# Side-chain substitutions in a nanobody against a bacterial DUF7768 domain-containing protein

Target, a bacterial DUF7768 domain-containing protein: MNITKTNETNIEQKKSEEKKIVFICSPFAGDIEGNTERARRYGRFAVTKNAIPIIPHLMYPQFLCEDEPEERKLGLAMGLVLLSKCQELWVFGGKVTSGMAVEIDKAKSVNMPIRYFDTHCKPVGGMR

Starting nanobody, numbered sequentially along the chain: EVQLVESGGGLVQAGESLRLSCAASGSISSAVLVGWYRQPPGKQREGVAAITLLQFISYAESVKGRFAISKANAKNTVYLQMNSLRPEDTAVYYCKVRLGLKLYWGQGTQVTVSS

The predicted pose of the binder on its target:
């Protein structure tokens, strides 16, 4: 008759072991080579924090052209879909580009936790 | 590592046509962008025509209807058909290819249109 209790305990233990899926928010346009290298560093940092990084601007530019307005719109739209499936938004560097602003605004609209870091992956929070 | 070599430039009279070719030393079938740019005398380099991997084609307003860009993946070659040439089309024409995040430029070919 009490067949469900063991399953509930296992489910709770499995939840405590899940890694967070985090969206990496950082610049791409402008200094593309430098921004790409920094984004790789941010991804490695997330891995060292036992998180699963989602970094669309390391993936989409491999096959989307950011200078083509329709492809930029498509990349941003697909990025927002991926953001909606993440647990946290991690913002790197002090500069907020127009694309980053859209991502930050989306995260705020759904009360997603947002963490801020400098370009050396040091927490800065709301520090000003 | 990709090298690009433009050809097909030359001196022509207004109203004539030219076809530019850009031969790539490697595959361009997955290029994010292939395109043509030009630098008129005394001016900055400007975009002329481009094709994206997703097949979006764009032209500078000044060349729409007269120029046509194409790509032959089997030949690793990008073309620019230039019809109804005008003196203001006089420039060094450059091929550009983007593979992933890397940009490649040719050394350019001169197009001169006599008035």
């Amino acid at each position: 008759m009490n067949i469900t209790k063991t399953n509930e305990t296992n489910i709770e233990q499995k939840k405590s072991e899940e890694k967070k899926i985090v969206f990496i928010c950082s610049p791409f346009a402008g200094d593309i080579e430098g921004n790409t290298e920094r984004a790789r560093r941010y991804g490695r940092f997330a891995v060292t924090k036992n998180a699963i990084p989602i970094i669309p601007h390391l993936m989409y530019p491999q096959f989307l052209c950011e200078d083509e307005p329709e492809e930029r719109k498509l990349g941003l739209a697909m990025g927002l879909v991926l953001l909606s499936k993440c647990q946290e938004l991690w913002v790197f560097g002090g500069k907020v580009t127009s694309g980053m602003a859209v991502e930050i605004d989306k995260a705020k609209s759904v009360n997603m936790p947002i963490r801020y870091f400098d370009t050396h992956c040091k927490p800065v929070g709301g520090m000003r | 590592e990709v090298q690009l070599v433009e050809s097909g430039g030359g001196l022509v009279q207004a109203g004539e046509s030219l076809r530019l070719s850009c031969a790539a030393s490697g595959s361009i079938s997955s290029a994010v962008l292939v395109g043509w740019y030009r630098q008129p005398p005394g001016k900055q380099r400007e975009g002329v025509a481009a094709i994206t991997l997703l097949q979006f084609i764009s032209y500078a307003e000044s060349v729409k209807g007269r120029f046509a860009i194409s790509k032959a993946n089997a030949k690793n070659t990008v073309y620019l058909q230039m019809n109804s040439l005008r003196p203001e089309d006089t420039a060094v024409y450059y091929c550009k290819v983007r593979l992933g995040l890397k940009l490649y430029w040719g050394q350019g070919t001169q197009v001169t249109v006599s008035s």

All structures and binding outcomes described here came from computational prediction, and none was measured.

## R98→Y

The first design placed tyrosine at R98, in the binder's CDR3. The arginine had formed a salt bridge with target E66 and a hydrogen bond to the backbone of target P61.

The substitution was predicted to be damaging, and the starting design was retained. The complex could not be modelled reliably. Tyrosine can donate a hydrogen bond but has no positive charge, so losing the pairing with E66 was a likely cause.

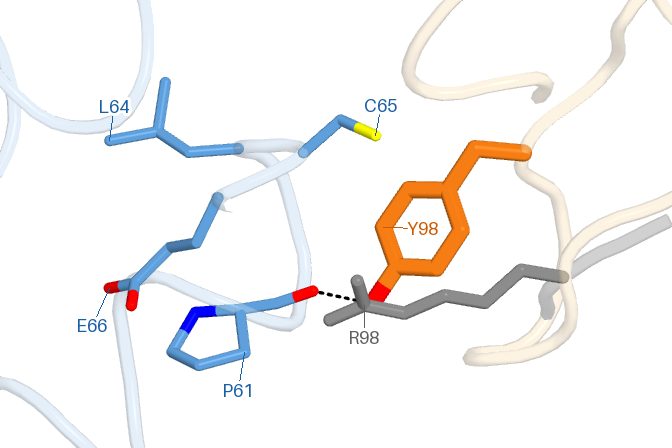
R98→Y near target P61, L64, C65 and E66, with the old side chain in gray, the new one in orange and target residues in blue. Here and below, any dashes link polar atoms that lie close in one sampled model; the discussion ignores those that don't recur across predictions.

## F56→W and R98→F

The next design combined tryptophan at F56 in CDR2 with phenylalanine at R98. F56 had rested against target E68, E70 and E71, while R98 had bonded to P61 and E66.

It ranked lower than the starting design, and its binding position was uncertain. Removing the arginine's charge may again have mattered, but the effect of the larger ring at 56 could not be separated from it.

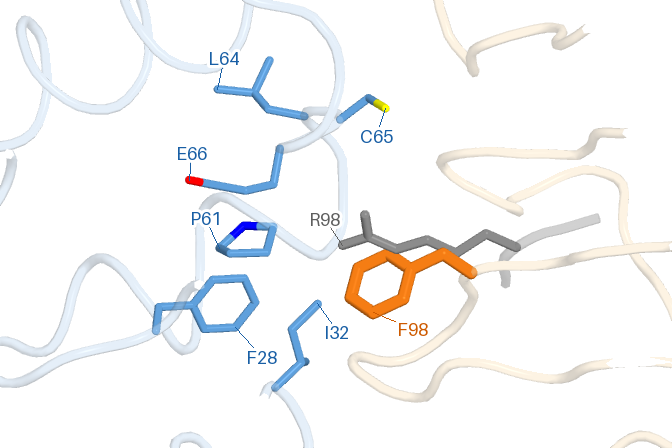
R98→F with target F28, I32, P61, L64, C65 and E66.

## V32→Q

Binder V32, in CDR1, lay against the target loop residues F63, L64 and C65. It was replaced by glutamine.

The design was predicted to bind more weakly than the start. No dependable arrangement emerged, but a longer, polar side chain was probably a poor match for this nonpolar patch.

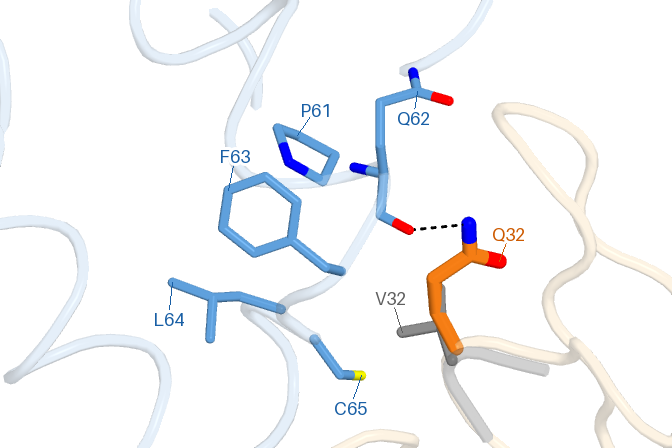
V32→Q beside target residues P61 to C65.

## L33→S and T52→S

Serine replaced both L33 in CDR1 and T52 in CDR2. The leucine had only grazed target C65. The threonine had contacted target E68 and E71, making a hydrogen bond to the latter.

The pair was predicted to be harmful, so the starting design remained the best so far. The new contacts could not be established. Serine kept a hydroxyl at 52, but both substitutions removed nonpolar bulk, and either could have weakened packing.

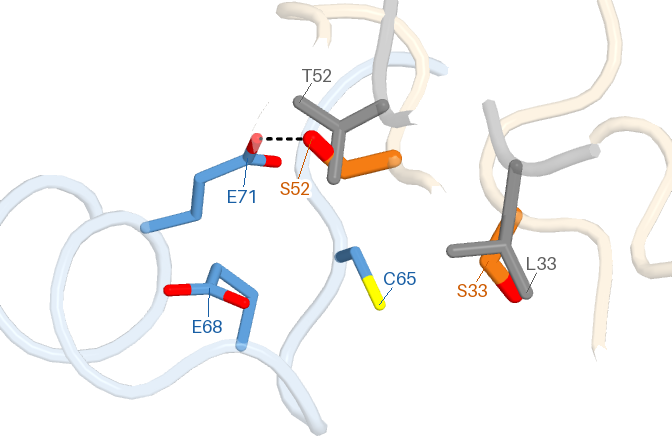
T52→S and L33→S with target C65, E68 and E71.

## T52→Y and L101→V

This design introduced tyrosine at T52, the neighbour of target E68 and E71, and valine at L101, a CDR3 residue that had leaned on target P61.

The modelled interface improved, and both substitutions were carried forward. The nanobody shifted on the target. Y52 lay against E71 without the former hydrogen bond, and V101 lightly brushed I32, T36 and P61 of the target. Binder L33 and Y37 both reached E68, with Y37 forming a hydrogen bond, while L54 lost its packing on E71 and F56 left E68 and E70.

A tyrosine ring offers a broad surface to the methylene groups of glutamate, which may have favored the new seating. With both substitutions made together, however, neither could be credited alone.

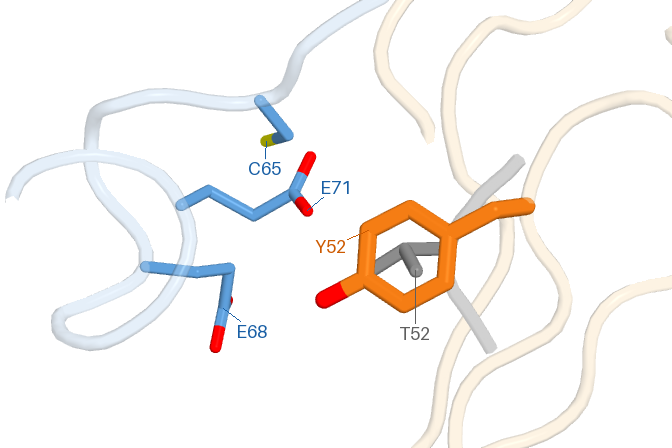
T52→Y with target C65, E68 and E71.

## V32→F

In the best design so far, V32 still sat against target F63, L64 and C65. Phenylalanine was tried in its place.

The design ranked far lower and had no trustworthy binding position. Although the ring was nonpolar like the patch it faced, it was probably too large for the space that valine occupied.

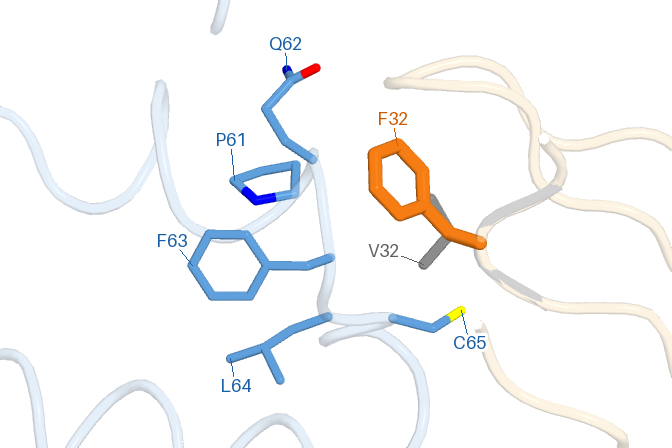
V32→F laid onto the earlier design's pose, beside target residues P61 to C65.

## L53→F

L53, in the binder's CDR2, was in contact with target F63. It too was changed to phenylalanine.

This substitution was predicted to weaken binding and was dropped. Two aromatic rings can pack well together, but the model gave no reliable evidence of such a pairing. The extra bulk may have hindered the approach of CDR2.

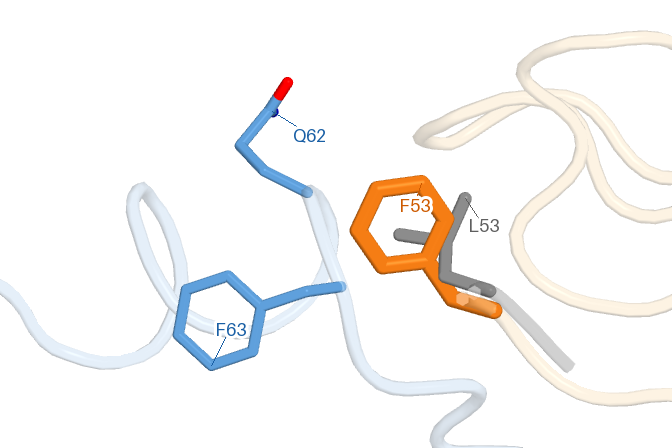
L53→F near target Q62 and F63.

## K96→R

Binder K96, at the base of CDR3, formed salt bridges with target D67 and E68 in the best design so far. It was exchanged for arginine.

The modelled interface deteriorated sharply, leaving the nanobody's placement in doubt. Since the positive charge was conserved, shape was the likelier cause: arginine's wide, flat guanidinium group may not have fitted where lysine's compact amino group did.

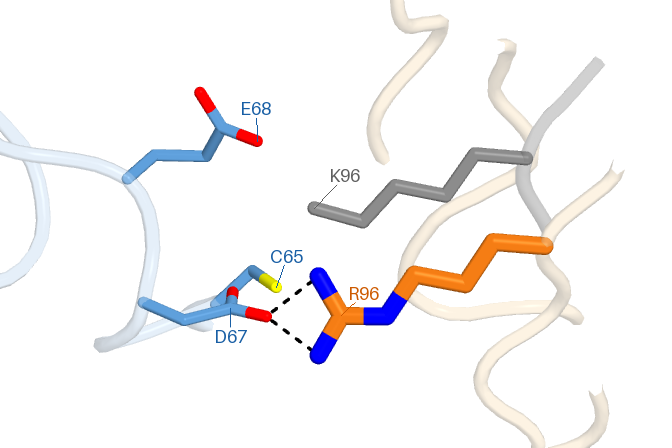
K96→R with target C65, D67 and E68.

## L53→A

Here L53, which touched target F63, was shortened to alanine.

The design ranked higher and became the best so far. The nanobody moved again, and the backbone of A53 made a hydrogen bond to target E71. Binder Y52 now spread across C65, D67 and E68, whereas L33 lost contact with C65 and E68, and Y37 gave up its hydrogen bond to E68.

A small side chain probably let the CDR2 backbone come close enough to bond with the glutamate. That reading also fitted the lower ranking of phenylalanine at this position.

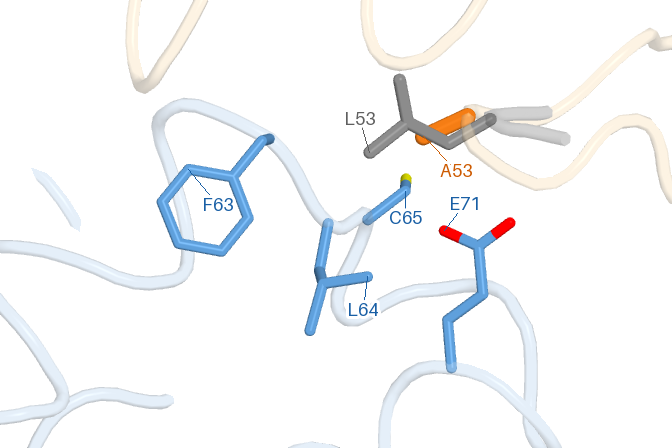
L53→A with target F63, L64, C65 and E71, the old binder laid onto the new pose.

## Q55→G

Q55, in CDR2, made only glancing contact with target E71. Changing it to glycine removed the side chain entirely.

The substitution was predicted to be advantageous and joined Y52, A53 and V101 in the best design so far. G55 remained just as marginal to the interface, but in CDR3, R98 regained a salt bridge with target E66. Local contacts did not explain the gain. Glycine permits backbone angles that strain other residues, so it may have eased the turn of CDR2.

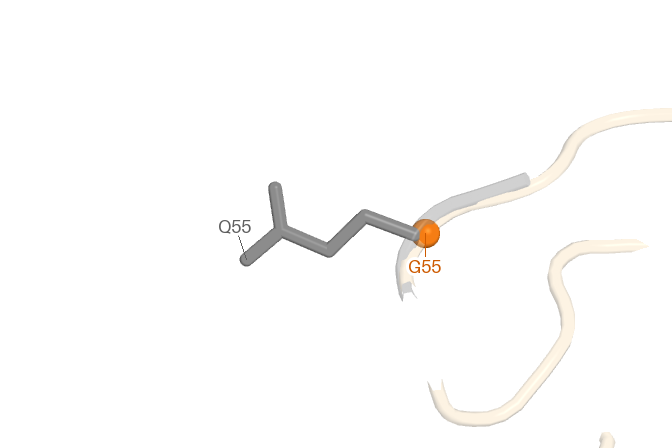
Q55→G, with no target residue close enough to be drawn.

## L54→H

By this stage binder L54 packed against target L64 and E71, and its backbone was hydrogen-bonded to E71. Histidine was substituted for it.

The design was predicted to bind much more weakly, and no credible complex was obtained. A flat, polar imidazole probably could not reproduce the leucine-to-leucine contact, and may also have displaced the backbone from E71.

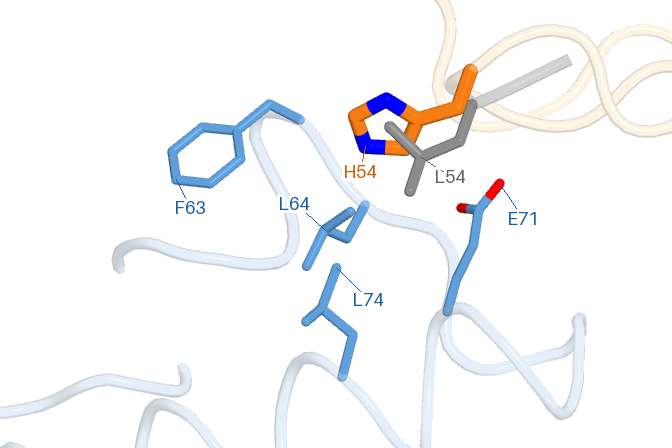
L54→H laid onto the earlier design's pose, with target F63, L64, E71 and L74.

## V32→L

V32 had kept its contacts with target F63, L64 and C65 through both shifts. This design lengthened it to leucine.

The change was predicted to be highly damaging, and the binding geometry became uncertain. Leucine is aliphatic like valine but has one more carbon and branches farther from the backbone. The result suggested that this site selected for size and shape as well as hydrophobicity.

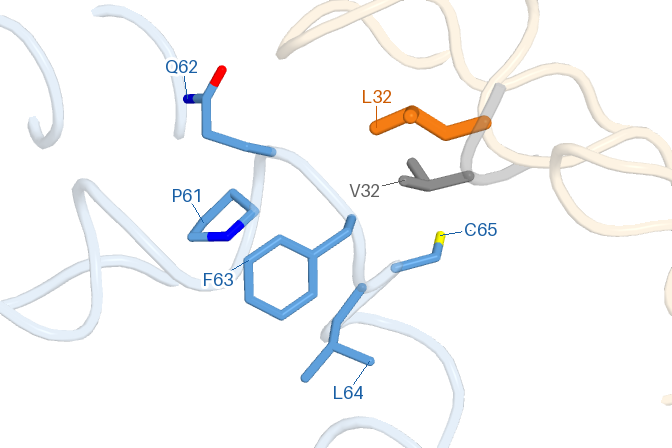
V32→L beside target residues P61 to C65.

## V32→Y

Tyrosine was then placed at V32, facing the same F63 to C65 stretch of the target.

It ranked far below the best design so far, with no settled position on the target. Like glutamine, phenylalanine and leucine, it was larger than valine, making crowding the simplest shared explanation.

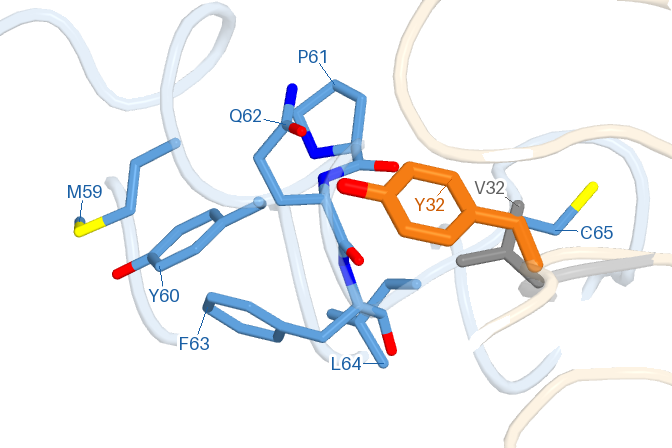
V32→Y laid onto the earlier design's pose, beside target residues M59 to C65.

## Y52→R

Binder Y52 lay across target C65, D67 and E68. It was replaced by arginine.

The substitution was predicted to be very harmful and was not kept. The model was too uncertain to show whether any salt bridge formed. Despite the acidic neighbours, a flexible, charged chain apparently could not replace the packing surface of the ring.

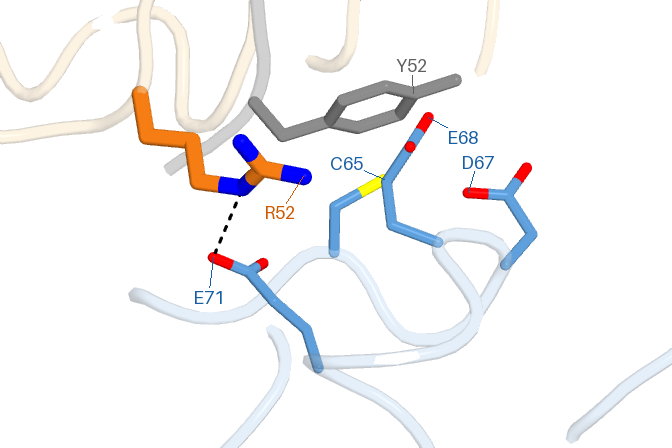
Y52→R with target C65, D67, E68 and E71.

## G55→H

G55, which scarcely reached target E71, was changed to histidine.

The modelled interface deteriorated greatly, so glycine stayed. H55 made no consistent contact with the target. Elsewhere, binder A53 lost its packing on target L64, and R98 switched its salt bridge from E66 to D67. The effect seemed indirect: like glutamine, histidine may have restricted a loop conformation that glycine allowed.

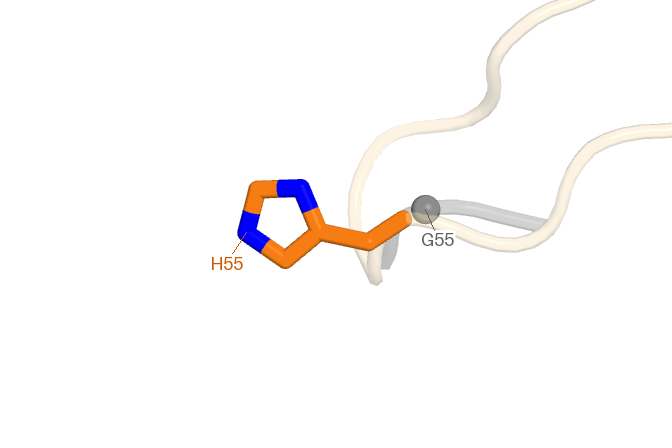
G55→H, with no target residue close enough to be drawn.

## The best design

The best design overall carried T52→Y, L53→A, Q55→G and L101→V. It ranked far higher than the start, and its interface was predicted with confidence.

Its sequence: EVQLVESGGGLVQAGESLRLSCAASGSISSAVLVGWYRQPPGKQREGVAAIYALGFISYAESVKGRFAISKANAKNTVYLQMNSLRPEDTAVYYCKVRLGVKLYWGQGTQVTVSS

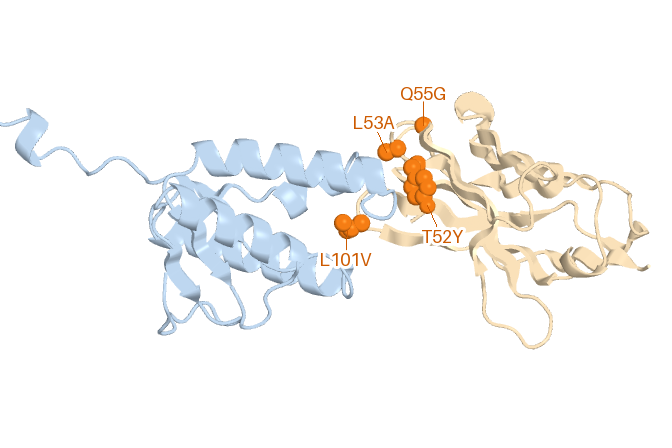
The whole final complex, with the target in pale blue, the binder in pale orange and the side chains that differ from the start as orange spheres.

## What this target wants from a binder

The predictions favored a close fit to the target's F63 to E68 loop and the adjoining helix at E70 and E71. Against nonpolar F63, L64 and C65, they preferred a compact valine at binder position 32. Every larger replacement tried ranked lower, and smaller ones were not tested.

CDR2 carried much of the modelled interface. Tyrosine at 52 covered C65, D67 and E68. A small alanine at 53 and a nonpolar leucine at 54 packed on L64 while their backbones hydrogen-bonded to E71, and phenylalanine at 56 lay along E68, E70 and E71. Glycine was preferred at 55, apparently for the shape of the loop.

In CDR3, the predictions favored keeping arginine at 98, paired with E66, and lysine at 96, which had bridged D67 and E68 in an earlier pose. Valine at 101 packed on target F28 and I32, although its own contribution was never isolated.

The predictions argued against added bulk at 32 or 53, histidine at 54 or 55, and an aromatic ring in place of R98. They also disfavored arginine at 52 or 96: even on this acidic surface, positive charge appeared to help only when the side chain also fitted.